# Fitting a nanobody to a bacterial DUF4242 protein

A threonine on a helix of the target, a bacterial DUF4242 domain-containing protein, offers a binder both a hydroxyl for hydrogen bonding and a methyl group for nonpolar contact. Around it lie methionine, isoleucine and several charged side chains.

The target sequence, possibly one domain of the protein: MQVYMVERSLKGIQMNDLAAAQKRAISTGVEMTQAGIPVRYIRSTFAPDSGRCMCLFEANDAEQVKKLNETANIPFDNIVPALDLTP

The starting nanobody: QVQLVESGGGLVQPGGSLRLSCVASGFTFSPSLNVTMGWFRQAPGKEREGLSLINSRTGSPTSYSDSVKGRFTISRDNAKNTVYLQMNSLKPEDTAVYYCVAFLAYPDPVKAYWGQGTQVTVSS

Predicted structure:
């Protein structure tokens, strides 16, 4: 399993729509993993003024992350391998 | 009530082809519903493997698992509420129960619905 970063442009998104999108990312990851495609949502950072959103996922490859985002109906600009650097 | 019914499985020789069908009921493919359907398989003694998915809103297939890439093709017919899996160049390693799965985002949270499965056996 490796970490991937999903970059998104969500300028103007309402906070309840953002929260709903996050819930969909979480539940889609759980359902896909239980079905046999290991992928999960880790966390996001979101800058409200610009709408920049960076979301971290853990998966076996980037295509699984792409499948999750299509299933969850969450727009994205790109998906790149990443490192989740924590304190 | 959501139902998925697979058909088209059976016994086939190595190198042969099969076309699986999955007819969905209890929902329709529409952009506002946002349904993802796809094919999974499970061989005896092995974990389930996701093969490919297709989304009702975008209409494009997703990537295929490495084990079937170049040999299997997913497609759909929205008017018939049906998803297909064309399986070519079949190998004994493709022997498994093939499941149609639908991921529905309504009601939240996203939930997976499974068909009964159809057996595919590839042997000499």
């Amino acid at each position: 399993m490796q970490v991937y970063m999903v970059e998104r442009s969500l300028k103007g998104i309402q906070m309840n729509d953002l929260a709903a999108a996050q819930k969909r990312a979480i539940s889609t990851g759980v359902e896909m993993t239980q079905a046999g495609i290991p992928v999960r949502y880790i966390r996001s950072t979101f800058a409200p003024d610009s709408g920049r959103c960076m979301c971290l996922f853990e998966a076996n490859d980037a295509e699984q992350v792409k499948k999750l985002n299509e299933t969850a109906n969450i727009p994205f600009d790109n998906i790149v391998p990443a490192l989740d650097l924590t304190p | 009530q959501v139902q998925l019914v697979e058909s088209g499985g059976g016994l086939v020789q190595p190198g042969g082809s099969l076309r699986l069908s999955c007819v969905a009921s209890g929902f329709t493919f529409s952009p506002s519903l946002n349904v993802t359907m796809g094919w999974f398989r499970q061989a005896p003694g092995k974990e389930r493997e996701g093969l490919s998915l297709i989304n009702s809103r975008t209409g494009s297939p997703t990537s295929y698992s490495d084990s079937v890439k170049g040999r299997f093709t997913i497609s759909r017919d929205n008017a018939k509420n049906t998803v297909y899996l064309q399986m070519n160049s079949l190998k004994p390693e493709d022997t498994a129960v093939y499941y149609c799965v639908a991921f529905l985002a309504y009601p939240d949270p996203v939930k997976a619905y499974w068909g009964q499965g159809t057996q595919v056996t590839v042997s000499s």

Numbering runs sequentially along each chain and follows no antibody scheme. That threonine is target Thr71, met at the start by binder Asn34 and Thr36 in the CDR1 loop and Phe103 in CDR3. Each edit is made to the working design, the best so far, and judged against it. All structures and outcomes here are computed, not measured, and real binding may differ.

## CDR3 along the target's helices

What happens to binding if we go with V110H? It is predicted to weaken. Binder Val110 rests against target Ser27 and Thr28, and its backbone hydrogen-bonds to Ser27. With histidine, the nanobody has no reliable placement, which suggests that a larger, polar ring fits this spot poorly.

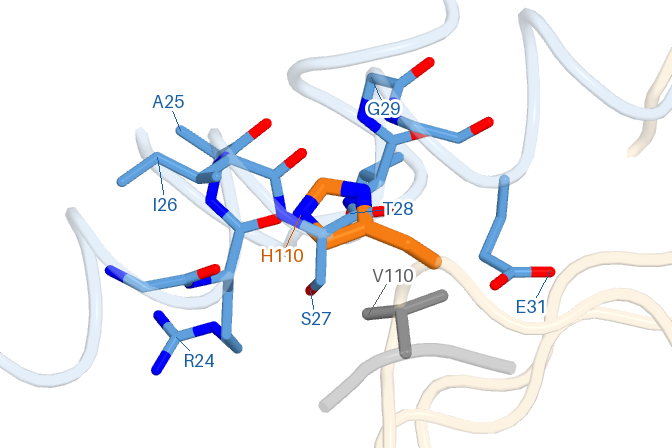
V110H laid onto the earlier pose near target Ser27 and Thr28, with the old side chain gray, the new one orange and target residues blue. In every panel, a dashed line is a polar contact in that particular model; some don't hold up in repeat predictions, and the text doesn't count them.

In what direction, if any, would V110I move binding? Downward, by prediction. Isoleucine keeps valine's branched, nonpolar character and adds just one carbon, yet the complex again becomes uncertain. Since both replacements are larger, space beside target Ser27 and Thr28 may be limited. Val110 stays.

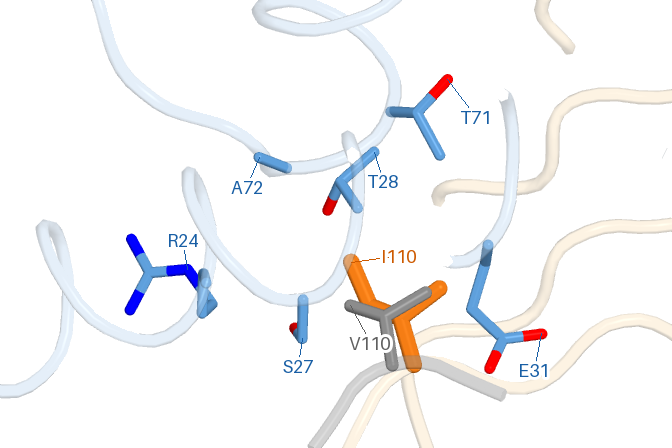
V110I beside target Ser27, Thr28 and Glu31.

Does Y106G hurt binding? No, it is predicted to help greatly, and it enters the working design. Binder Tyr106 has no steady target contact, and glycine only grazes target Arg24. Elsewhere, binder Gly50 gains a backbone-to-backbone hydrogen bond with target Gly36, while binder Val110 loses its packing against target Ser27 and binder Ala112 its backbone bond to target Glu31. Glycine's small size and flexibility may let the nanobody settle differently.

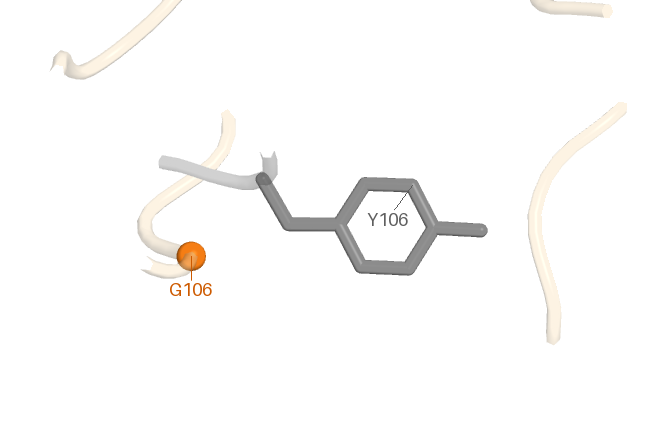
Y106G, with no target residue near enough to draw.

What happens to binding with F103L? Predicted binding improves, and the edit is kept. Binder Phe103 lies against target Glu31, Met32 and Thr71, whereas leucine meets only Thr71. The reduced contact does not explain the gain, though a smaller nonpolar side chain may be easier to accommodate than a rigid ring.

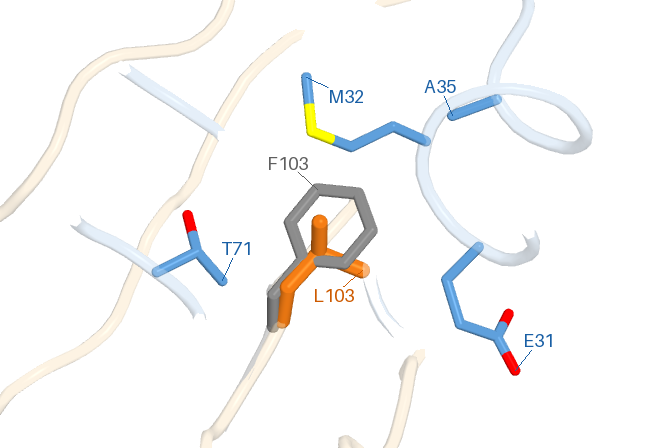
F103L with target Glu31, Met32, Ala35 and Thr71.

## Around target Thr71

Which way, if at all, would T36R move binding? Sharply downward in the prediction. Binder Thr36 sits against target Lys67 and Thr71 and hydrogen-bonds to the latter. Arginine leaves no dependable pose, plausibly because it is too long for this space and brings positive charge close to the lysine.

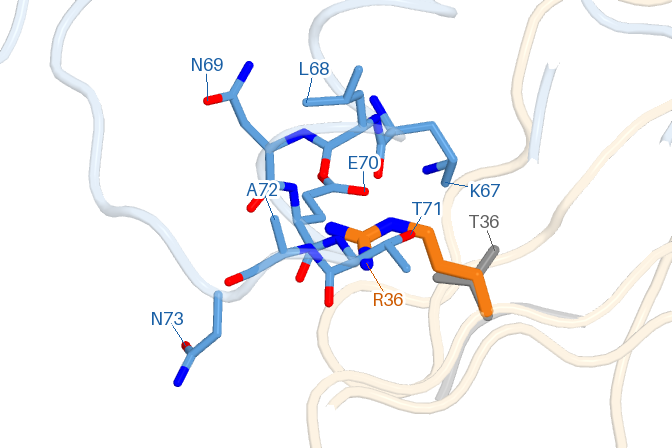
T36R laid onto the earlier pose near target Lys67, Glu70 and Thr71.

Does A105Y hurt binding? Yes, predicted binding suffers badly. In CDR3, Ala105 lightly brushes target Arg24, Thr71 and Ala72. With tyrosine, the nanobody cannot be placed with confidence. Light contact need not mean spare room: a gap that takes a methyl group may exclude a ring.

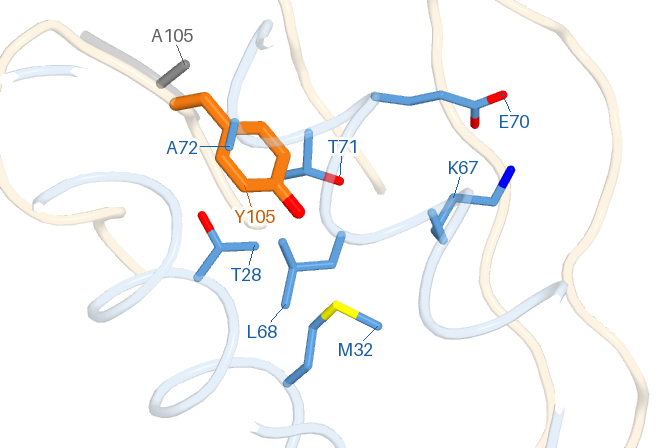
A105Y laid onto the earlier pose near target Thr28, Thr71 and Ala72.

What happens if we go with N34Y? Binding is expected to be much weaker. Binder Asn34 hydrogen-bonds to the backbone of target Glu70, a job suited to its short amide. Tyrosine leaves the binding geometry unresolved, perhaps because its hydroxyl sits too far out, on too bulky a ring, to do the same.

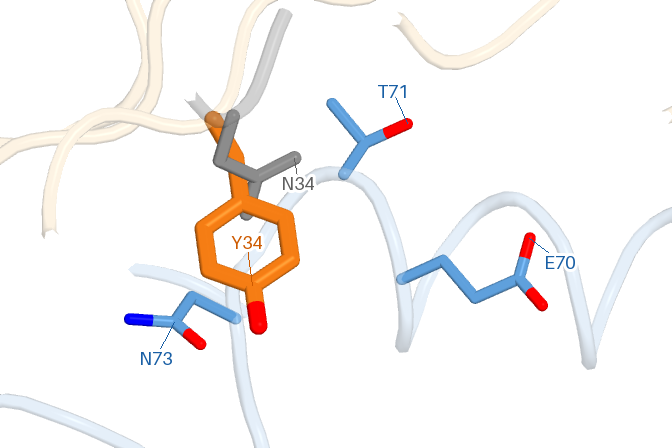
N34Y with target Glu70, Thr71 and Asn73.

## CDR2 and target Lys67

In what direction would L53W move binding? Steeply downward, as modelled. Binder Leu53 nestles against target Met32, Ile37 and Lys67, whose hydrocarbon stem can extend a nonpolar patch. Tryptophan gives no trustworthy complex. It is hydrophobic too, so size is the likely problem.

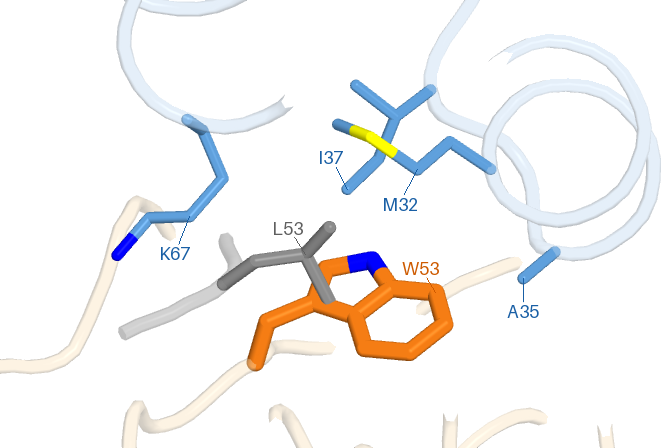
L53W with target Met32, Ala35, Ile37 and Lys67.

Does N55H hurt binding? Yes, it is predicted to. Binder Asn55 leans on target Glu70. Histidine keeps that contact, reaches target Lys67 and hydrogen-bonds to the Glu70 backbone, but binder Arg57 loses its bond to target Asn73. The ring may disturb the loop, though the contacts alone do not settle the cause.

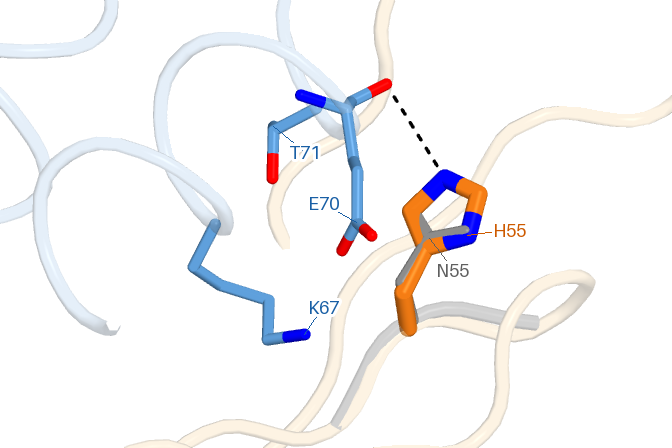
N55H with target Lys67, Glu70 and Thr71.

What happens to binding with T62Q? It gets weaker in the prediction. Either side chain touches target Lys67, but with glutamine, binder Thr58 and Ser63 lose their hydrogen bonds to target Glu70 and Asp61, respectively, and binder Trp114 leaves target Ala35. The longer side chain may shift the surrounding interface.

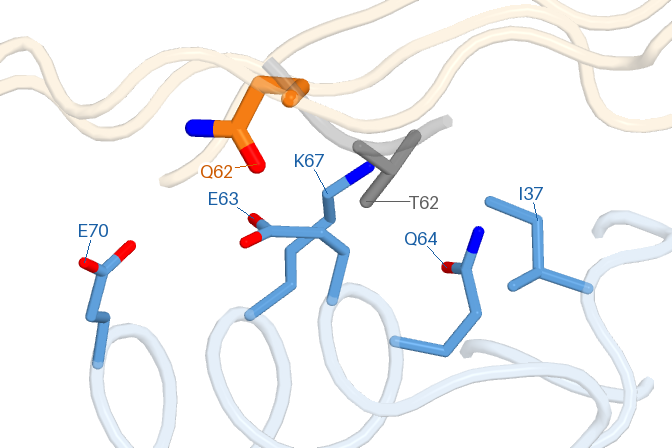
T62Q with target Glu63, Gln64, Lys67 and Glu70.

In what direction, if any, would L53I move binding? Predicted binding stays about where it is. Isoleucine covers target Met32, Ile37 and Lys67 as leucine does, although binder Arg57 and Trp114 lose touch with target Asn73 and Ala35. The patch seems to accept either shape at this size. The working design keeps leucine and still carries only Y106G/F103L.

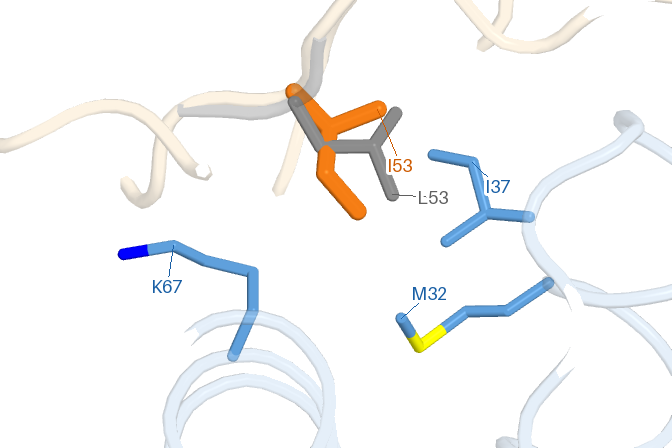
L53I with target Met32, Ile37 and Lys67.

## CDR3 near target Arg24

Does P109Y hurt binding? No, it is expected to help, and it joins the working design. Binder Pro109 skims target Ser27, and tyrosine lightly touches both Ser27 and Arg24. The larger changes are next door: the backbone of binder Pro107 gains a hydrogen bond to target Arg24, while binder Asp108 trades its packing and salt bridge with Arg24 for contact with target Ala20 and Lys23. Binder Val110 also leaves Arg24. Replacing the rigid proline may let the loop lie more favorably along the helix.

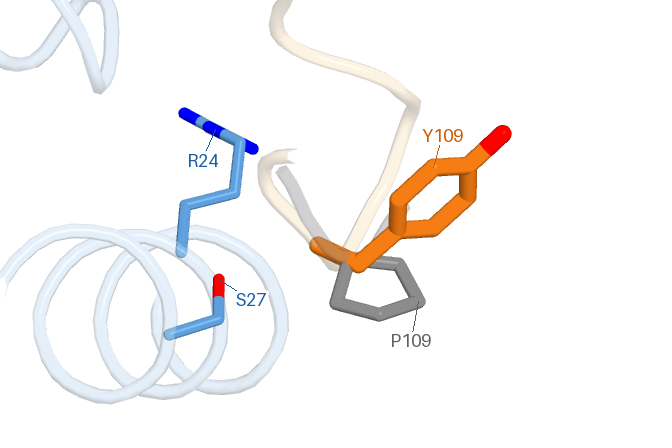
P109Y with target Arg24 and Ser27.

## Beside target Met32 and Glu31

What happens if we go with T36L? Modelled binding weakens. Leucine keeps binder Thr36's contacts with target Lys67 and Thr71 and adds Met32, but cannot hydrogen-bond to Thr71. Binder Asn34 and Asn55 gain contacts, while binder Leu53 loses target Lys67 and binder Thr58 loses target Glu70. Together with T36R, this suggests that the position needs threonine's small size, its hydroxyl, or both.

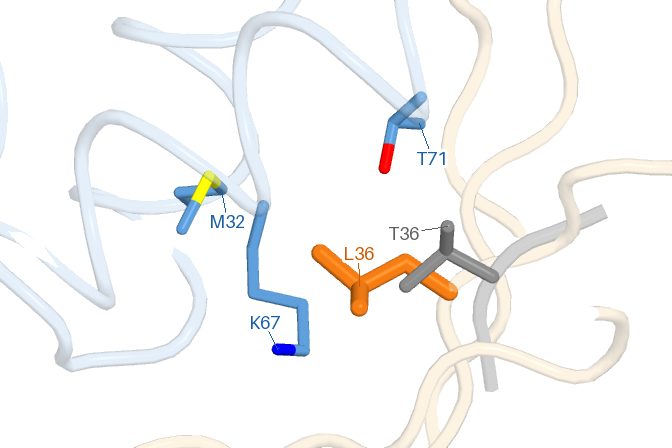
T36L with target Met32, Lys67 and Thr71.

Which way would A112Y move binding? Far downward, by prediction. Near the end of CDR3, Ala112 lies against target Glu31. Tyrosine leaves the nanobody without a convincing position, probably because the loop runs too close to the helix here to admit a ring.

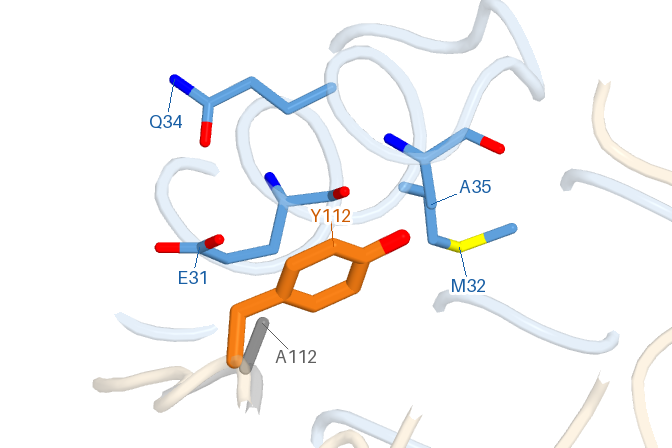
A112Y laid onto the earlier pose near target Glu31, Gln34 and Ala35.

## Loops facing target Arg24 and Asn73

Does P107Q hurt binding? No, computed binding is essentially unchanged. Proline and glutamine both hydrogen-bond to target Arg24 through the CDR3 backbone, which likely explains why the swap matters so little. Proline stays.

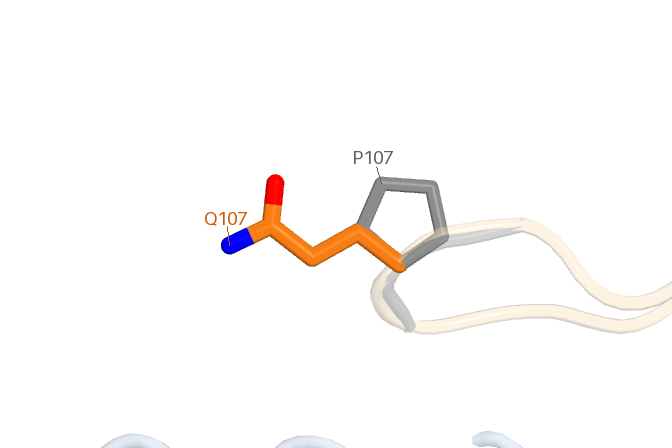
P107Q, with no target residue close enough to be shown.

What happens to binding with R57L? Very little, according to the prediction. In CDR2, Arg57 hydrogen-bonds to target Asn73, whereas leucine finds no lasting contact. That bond appears dispensable, perhaps because water can satisfy the same groups. The edit is not carried forward.

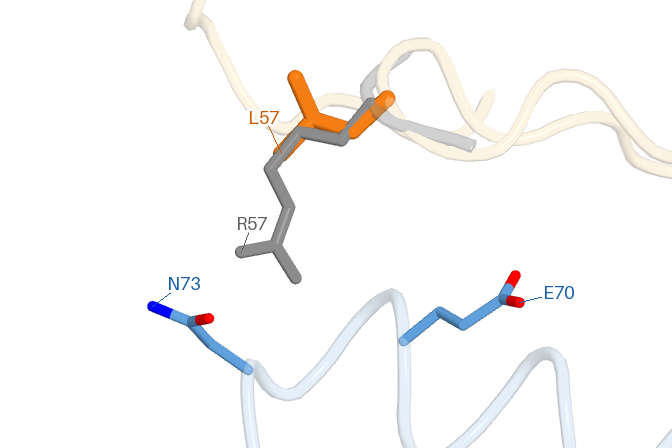
R57L with target Glu70 and Asn73.

In what direction, if any, would A105H move binding? Strongly downward, as modelled. Binder Ala105 now makes only glancing contact with target Arg24 and Thr71, and histidine leaves the pose uncertain. As with tyrosine here, crowding is the simplest inference, and alanine stays.

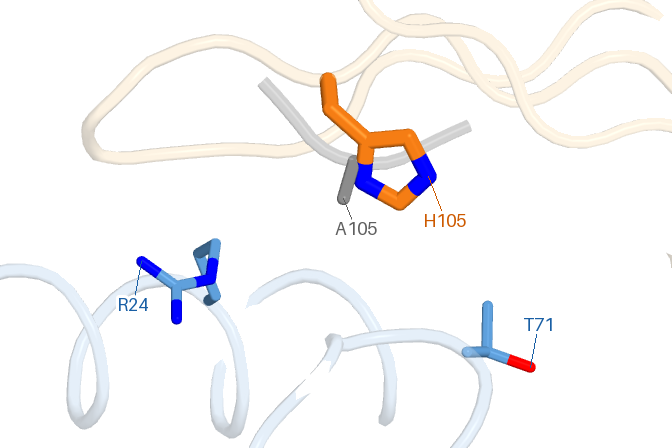
A105H with target Arg24 and Thr71.

## The whole interface

The best design overall is F103L/Y106G/P109Y. Its interface is modelled with confidence, and it is predicted to bind far better than the starting nanobody.

Its sequence: QVQLVESGGGLVQPGGSLRLSCVASGFTFSPSLNVTMGWFRQAPGKEREGLSLINSRTGSPTSYSDSVKGRFTISRDNAKNTVYLQMNSLKPEDTAVYYCVALLAGPDYVKAYWGQGTQVTVSS

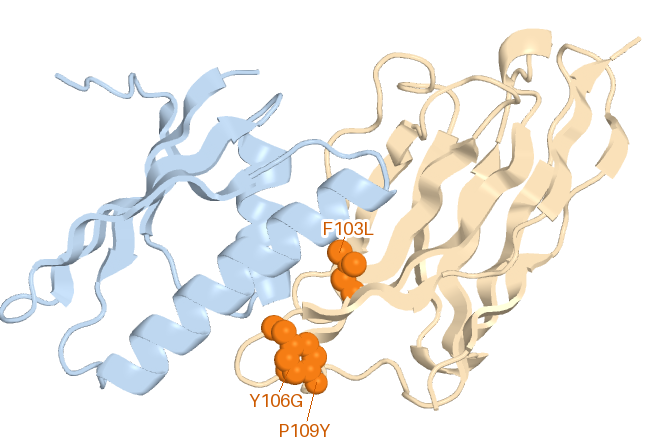
The whole final complex, with the target pale blue, the binder pale orange and the F103L/Y106G/P109Y positions as orange spheres.

The predictions favor compact side chains around target Thr71: a short amide at binder position 34 to bond with the target backbone, threonine at 36, alanine at 105, and leucine over phenylalanine at 103. The patch of target Met32, Ile37 and Lys67 suits leucine or isoleucine at binder 53. Nearby, the short polar side chains of binder Asn55, Thr58 and Thr62 meet target Glu70 and Lys67, while framework Arg48 and Gly50 bond to the backbone of target Gln34 and Gly36.

Along the target helix bearing Arg24 and Glu31, the predictions favor a CDR3 with glycine at 106, tyrosine at 109, valine at 110 and alanine at 112. Binder positions 57 and 107 each tolerate the replacement tried. What the predictions advise against is extra bulk at binder positions 34, 36, 53, 55, 62, 105, 110 and 112, even where a larger side chain touches more of the target.